# Editing a nanobody against 4-hydroxybenzoyl-CoA thioesterase

How does a binder grip a surface that mixes oily side chains, exposed backbone and scattered charges? Burying the oily parts releases water, but any polar group covered along the way needs a new partner. That is the problem posed by this site on 4-hydroxybenzoyl-CoA thioesterase from Actinomycetes, formed largely by stretches near the two ends of the chain. The binder is a 112-residue nanobody. Every structure and outcome here is computed, not measured.

Target sequence: MLAGMEYTSADFPLHWPVQTRWTDNDMFGHLNNAIYYQLFDTAINAWIDTRVGVDPMTAPWLGVVAESSCRYLAELKFPSDLVVGLAVTRLGTSSVTYRTGLWADGGPVAAVGTWVHVYVDRENRKSMPIPGAIRELLATITLE

Starting nanobody: EVQLVESGGGLVQAGGSLRLSCVASGIAISKHRMAWYRQPPGNERDWVATINKDLTIYADSVKGRFTVSRDNAKNTLYLQMNSLEPEDTATYYCWDFKTRIWGQGTLVTVSS

Residues are numbered sequentially along each chain, not by an antibody scheme. Each variant is made from, and compared with, the parent sequence, meaning the best design up to that point.

## I57L and R100N

Problem: The binder's I57, in CDR2, lies against the target's L14 and T140, while its R100, in CDR3, forms a salt bridge with the target's D11. True or false: I57L and R100N together change predicted binding very little.

Solution: False; predicted binding deteriorates sharply, and the parent sequence stays. The variant has no reliable pose. Asparagine cannot supply the bridging charge, and leucine branches differently from isoleucine, so either edit could be responsible.

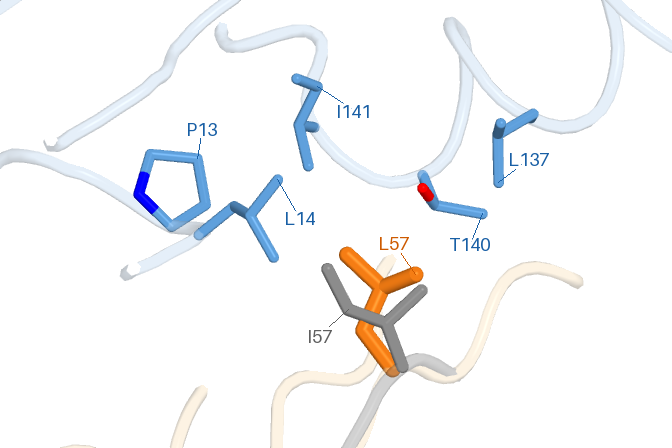
I57L near the target's P13, L14 and T140, with the old side chain gray, the new one orange and target residues blue, as in all the close-ups. In every panel, a dashed line is a polar contact in that particular model; the text counts only contacts that most of the models share.

## L55I

Problem: The binder's L55, in CDR2, rests on the target's helical A139 and T140. Should the L55I variant be expected to bind worse than the parent sequence?

Solution: Yes, far worse in the prediction, and the edit is dropped. No convincing complex emerges. Isoleucine is just as oily but branches next to the backbone, which may strain this turn of the loop.

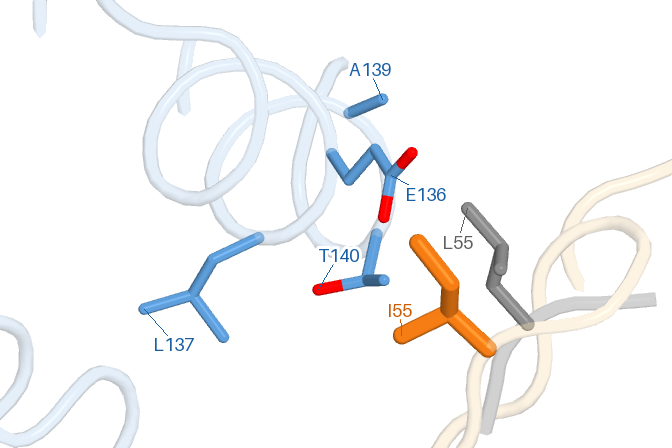
L55I beside the target's E136, A139 and T140.

## F97V

Problem: The binder's F97, in CDR3, covers the target's D11, F12 and P13. Is the F97V variant predicted to bind less or more avidly than the parent sequence?

Solution: Much less avidly, so F97 stays. The modelled binder finds no dependable placement. Valine is hydrophobic but probably too short to reach the patch around the target's P13.

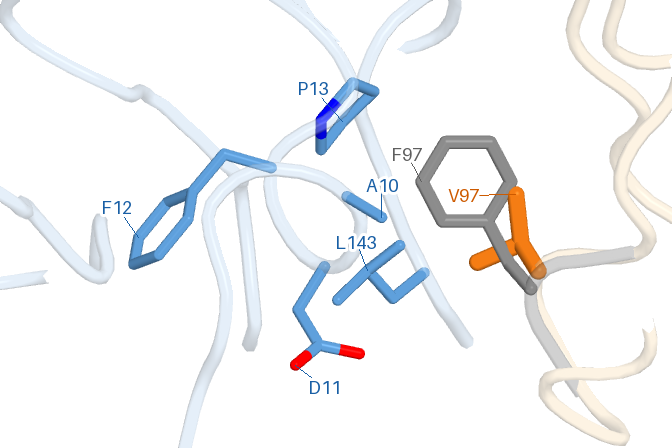
F97V with the target's D11, F12 and P13.

## R33W

Problem: The binder's R33, in CDR1, touches the target's T142 and L143 and hydrogen-bonds to the T142 backbone. For R33W, which way does predicted binding move, if at all?

Solution: Steeply downward, and the variant is discarded. Its pose is too uncertain to read. A broad, rigid indole may crowd the target's tail where a flexible arginine can bend aside.

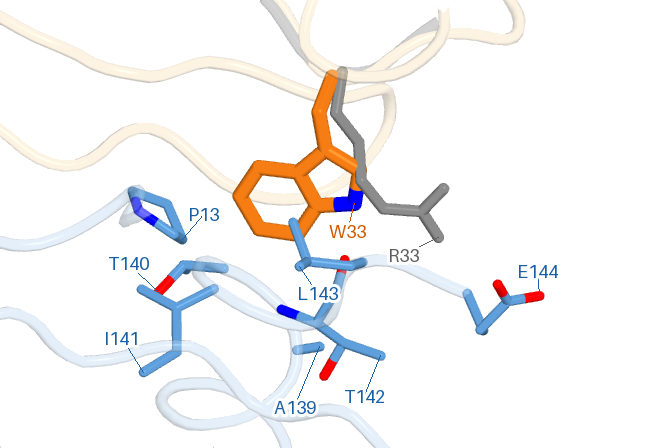
R33W near the target's T142, L143 and E144.

## I57K

Problem: The binder's I57 sits against the target's L14 and T140. Is I57K likely to make the binder stickier?

Solution: No, it is predicted to be far less sticky, and the parent sequence stands. There is no trustworthy pose. Lysine probably brings a long, charged side chain into a space better suited to a compact nonpolar one.

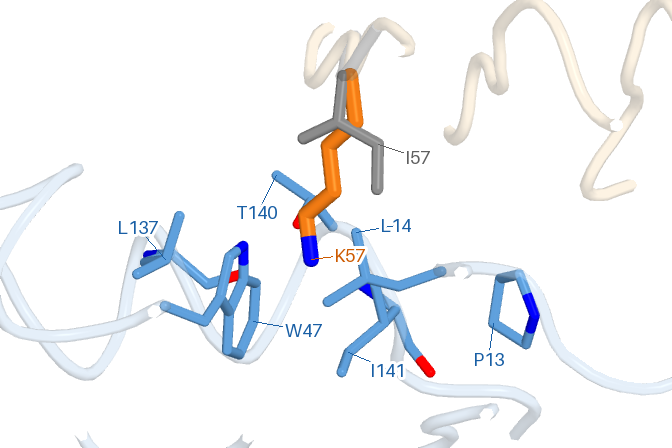
I57K among the target's L14, T140 and I141.

## R100Y

Problem: The binder's R100 pairs with the target's D11. Would R100Y alone leave predicted binding any different?

Solution: Yes, much weaker, so arginine is retained. The complex is again poorly defined. Neither tyrosine here nor asparagine in the earlier double variant can form a salt bridge, which suggests that the charge pair helps anchor this edge of the interface.

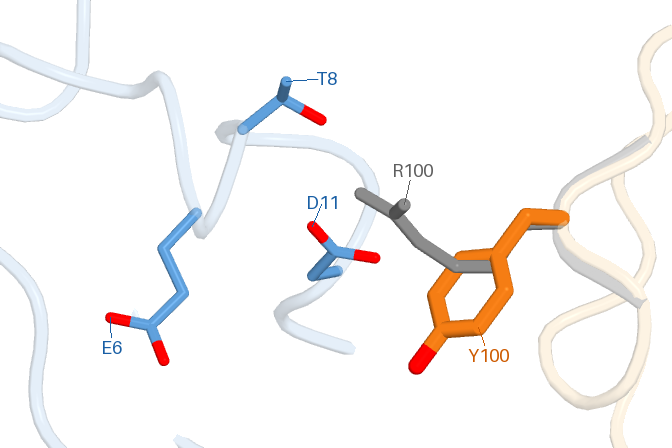
R100Y near the target's E6, T8 and D11.

## D54R

Problem: The binder's D54, in CDR2, has no lasting contact with the target. True or false: D54R changes predicted binding very little.

Solution: False; predicted binding improves, and D54R joins the parent sequence. The arginine makes no lasting contact either, so contacts do not explain the gain. Reversing the charge might ease long-range repulsion from acidic target residues, but that is conjecture.

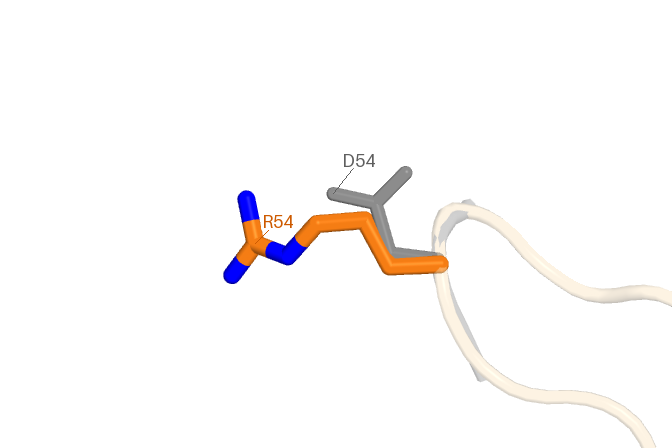
D54R, with no target residue close enough to be drawn.

## R33Y

Problem: The binder's R33 now lies along the target's T142, L143 and E144, still hydrogen-bonding to the T142 backbone. Should R33Y be expected to bind worse than the parent sequence?

Solution: Yes, predicted binding is far worse, and the edit is set aside. No credible pose is found. Tyrosine fares like tryptophan, suggesting that a bulky aromatic ring fits poorly beside this tail.

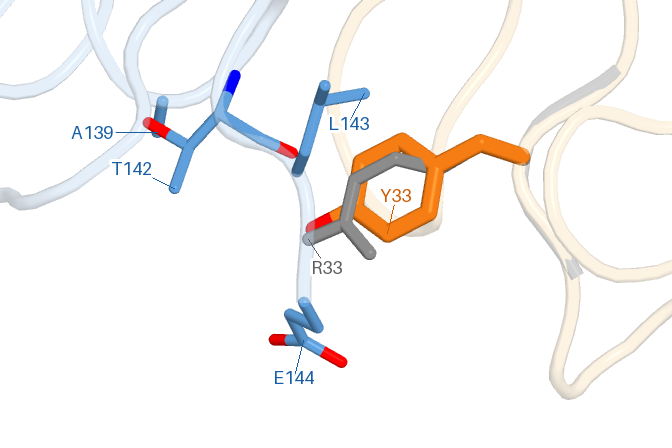
R33Y beside the target's T142, L143 and E144.

## I57N

Problem: The binder's I57 still meets the target's L14 and T140. Is the I57N variant predicted to bind less or more avidly?

Solution: Far less avidly, and it is not kept. The binder's position becomes uncertain. Asparagine is fairly compact, but its amide probably loses water near the target's L14 without finding a replacement partner.

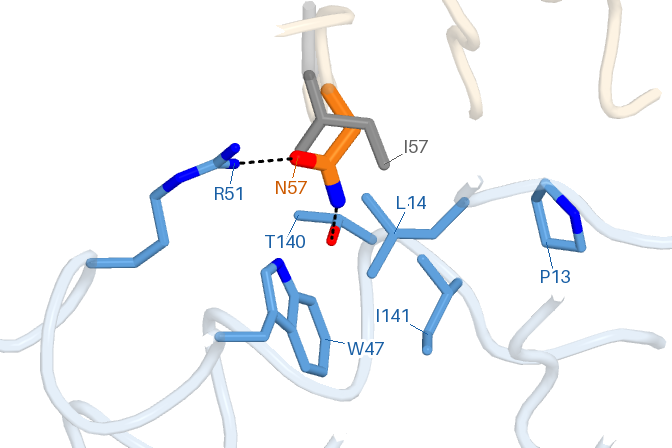
I57N among the target's P13, L14, T140 and I141.

## I57V

Problem: I57V removes one methyl group from the binder side chain facing the target's L14 and T140. In which direction, if any, does predicted binding change?

Solution: Upward: predicted binding improves, and I57V is carried forward. Valine only grazes the target's P13, L14, W47, T140 and I141. Elsewhere, the binder's R33 stops resting on the target's T142, its Y37 no longer rests on A10, and its N52 loses a hydrogen bond to the A139 backbone.

These losses do not explain a gain. One possibility is that valine fits more easily while keeping isoleucine's nonpolar character and branching next to the backbone, a combination that leucine, lysine and asparagine all lack.

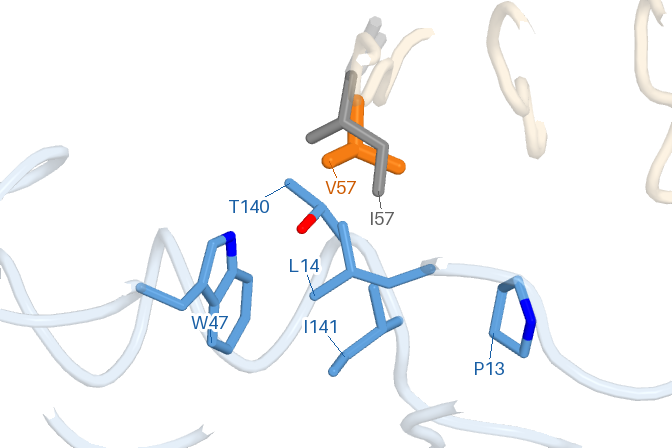
I57V with the target's P13, L14, W47, T140 and I141.

## R33P and L55G

Problem: The binder's R33 now hydrogen-bonds to the backbone of the target's T140 and T142, and its L55 rests on A139 and T140. Are R33P and L55G together likely to make the binder stickier?

Solution: Yes, it is predicted to be much stickier, and both edits enter the parent sequence. P33 sits against the target's L143, while G55 just brushes T140. The binder's unchanged N52 now presses on the target's T140 and hydrogen-bonds to the backbone of both A139 and T140.

Smaller side chains may let CDR2 settle closer to the helix, with N52 satisfying the exposed backbone. Neither edit is tested alone, so the credit belongs to the pair.

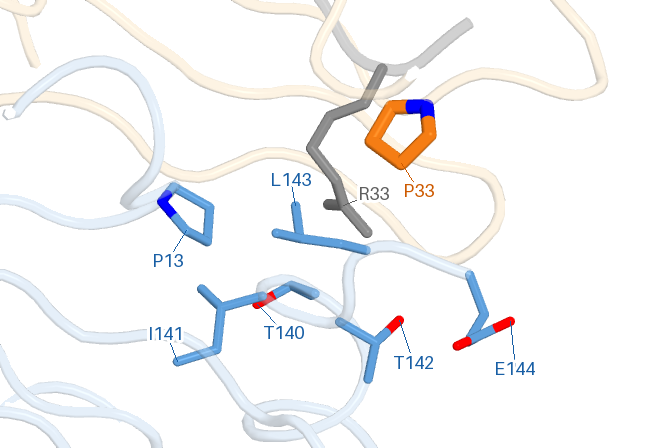
R33P beside the target's T140, T142 and L143.

## R54K and G55R

Problem: The binder's R54 now touches the target's A139, and G55 lies lightly against T140. Would R54K with G55R alter predicted binding?

Solution: Yes, it is weaker, and neither edit is kept. K54 has no persistent contact, while R55 touches the target's E136 and T140 and forms a salt bridge with E136. The binder's Y37 gains a hydrogen bond to the target's A10 backbone, and its V57 shifts from L14 and I141 onto T140.

An exposed salt bridge may not repay that lost nonpolar packing, although the two edits cannot be judged separately.

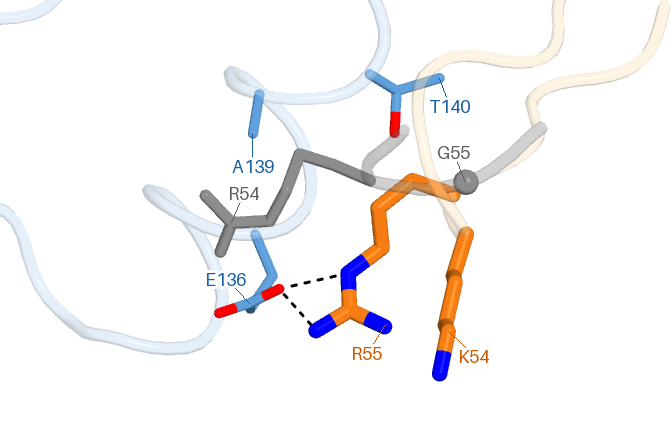
G55R and R54K near the target's E136, A139 and T140.

## P33W

Problem: The binder's P33 contacts the target's L143. True or false: P33W changes predicted binding very little.

Solution: False; predicted binding deteriorates greatly, and proline stays. Tryptophan spreads over the target's P13 and T140 through L143. However, the binder's N52 loses its packing against T140 and a hydrogen bond to the T142 backbone, and its F97 loses touch with L143. The ring seems to win its contacts by displacing its neighbors', in keeping with the earlier aromatic variants here.

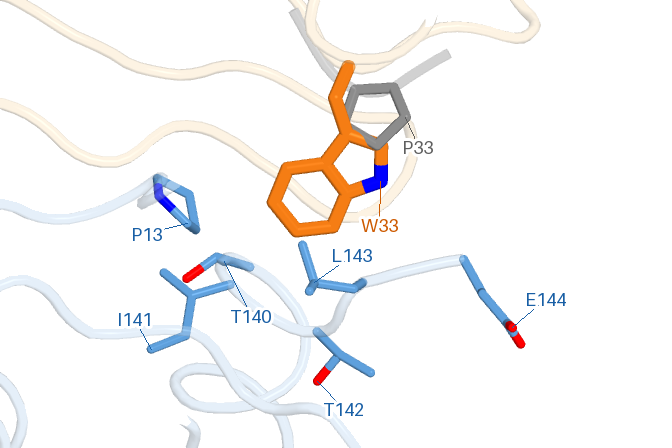
P33W with the target's P13 and T140 through E144.

## W95L

Problem: The binder's W95, in CDR3, lies on the target's A10 and hydrogen-bonds to its backbone. Should W95L be expected to bind worse than the parent sequence?

Solution: Yes, predicted binding is worse, so W95 remains. Leucine still touches the target's A10, but has no counterpart to the indole NH that donates the hydrogen bond. The binder's F97 also moves from the target's D11 toward A10. Tryptophan probably provides both a polar anchor and bulk that positions its neighbor.

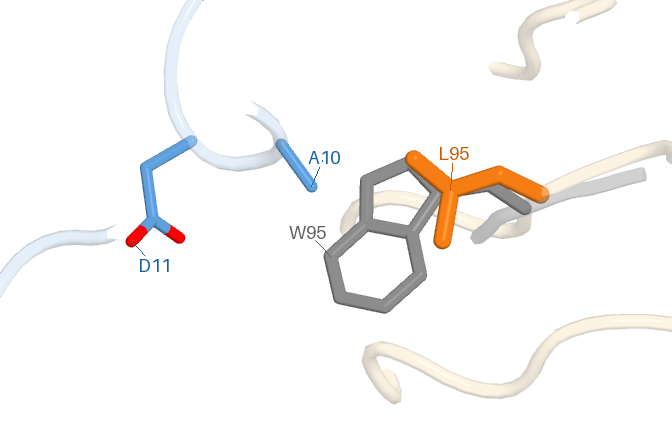
W95L beside the target's A10 and D11.

## F97L

Problem: The binder's F97 now spans the target's D11, F12, P13 and L143. Is the F97L variant predicted to bind less or more avidly?

Solution: About equally avidly, and the parent sequence is retained. Leucine keeps only the contact with the target's P13. Given valine's poor showing in an earlier background, reaching P13 may matter more than having an aromatic ring.

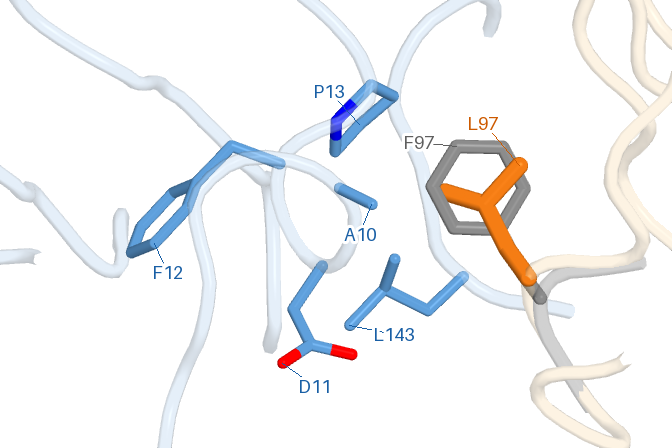
F97L near the target's D11, F12, P13 and L143.

## T50I

Problem: The binder's T50, in CDR2, touches the target's P13 and hydrogen-bonds to its backbone. For T50I, what is the direction of any predicted change in binding?

Solution: Downward, by a large margin, and T50 stays. Isoleucine still touches the target's P13 but cannot make the hydrogen bond. The binder's Y37 loses both its packing and its hydrogen bond with the target's H15.

The binder's Y37 and R100 gain bonds to the backbone of the target's A10 and E6, respectively, and its D46 moves away from the like-charged D105, yet these changes do not compensate. Threonine's small size and hydroxyl probably help hold the interface in register.

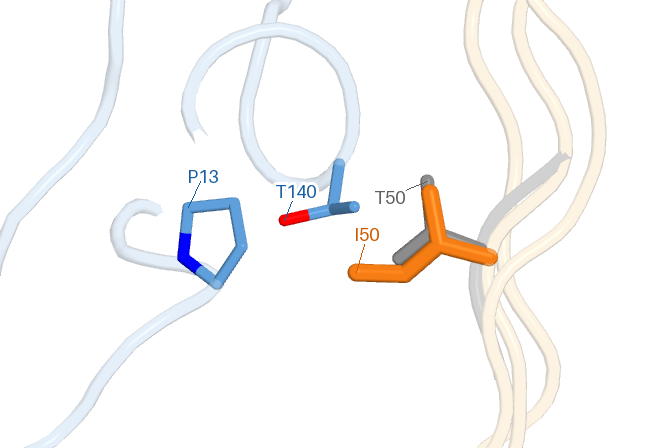
T50I with the target's P13 and T140.

## The resulting design

The best design overall carries R33P, D54R, L55G and I57V. It is predicted to bind far better than the starting nanobody, with a confidently modelled interface.

Final nanobody: EVQLVESGGGLVQAGGSLRLSCVASGIAISKHPMAWYRQPPGNERDWVATINKRGTVYADSVKGRFTVSRDNAKNTLYLQMNSLEPEDTATYYCWDFKTRIWGQGTLVTVSS

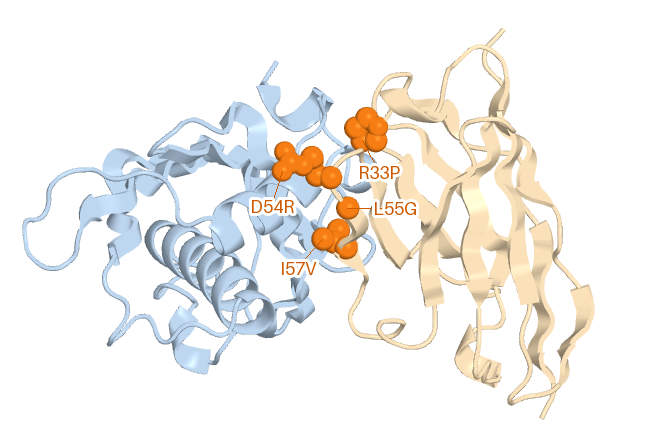
The whole final complex, with the target pale blue, the binder pale orange and the side chains that differ from the start shown as orange spheres.

## What this target wants from a binder

Along the target's A10 to H15, the predictions favor nonpolar cover combined with hydrogen bonds to the backbone. That means tryptophan at binder position 95, threonine at 50, and a hydrophobic side chain with enough reach, phenylalanine or leucine, at 97. They also favor the binder's R100 opposite the target's D11. The binder's framework residues Y37, W47 and W102 line this stretch too, and its D60 pairs with the target's R51, though none of these is tested by an edit.

Along the target's A139 to L143, the predictions favor compact side chains. Proline at binder position 33 and glycine at 55, supported as a pair, seem to leave room for N52 to bond to the target's backbone. Valine suits position 57, beside the target's L14 and I141, and arginine beats aspartate at 54 for reasons that remain unclear.

The modelled results argue against large aromatics at 33, isoleucine at 55, polar or charged residues at 57, a side chain as short as valine at 97, and losing the polar anchors at 50, 95 and 100. Added contacts deserve caution whenever they displace those already holding the binder in place.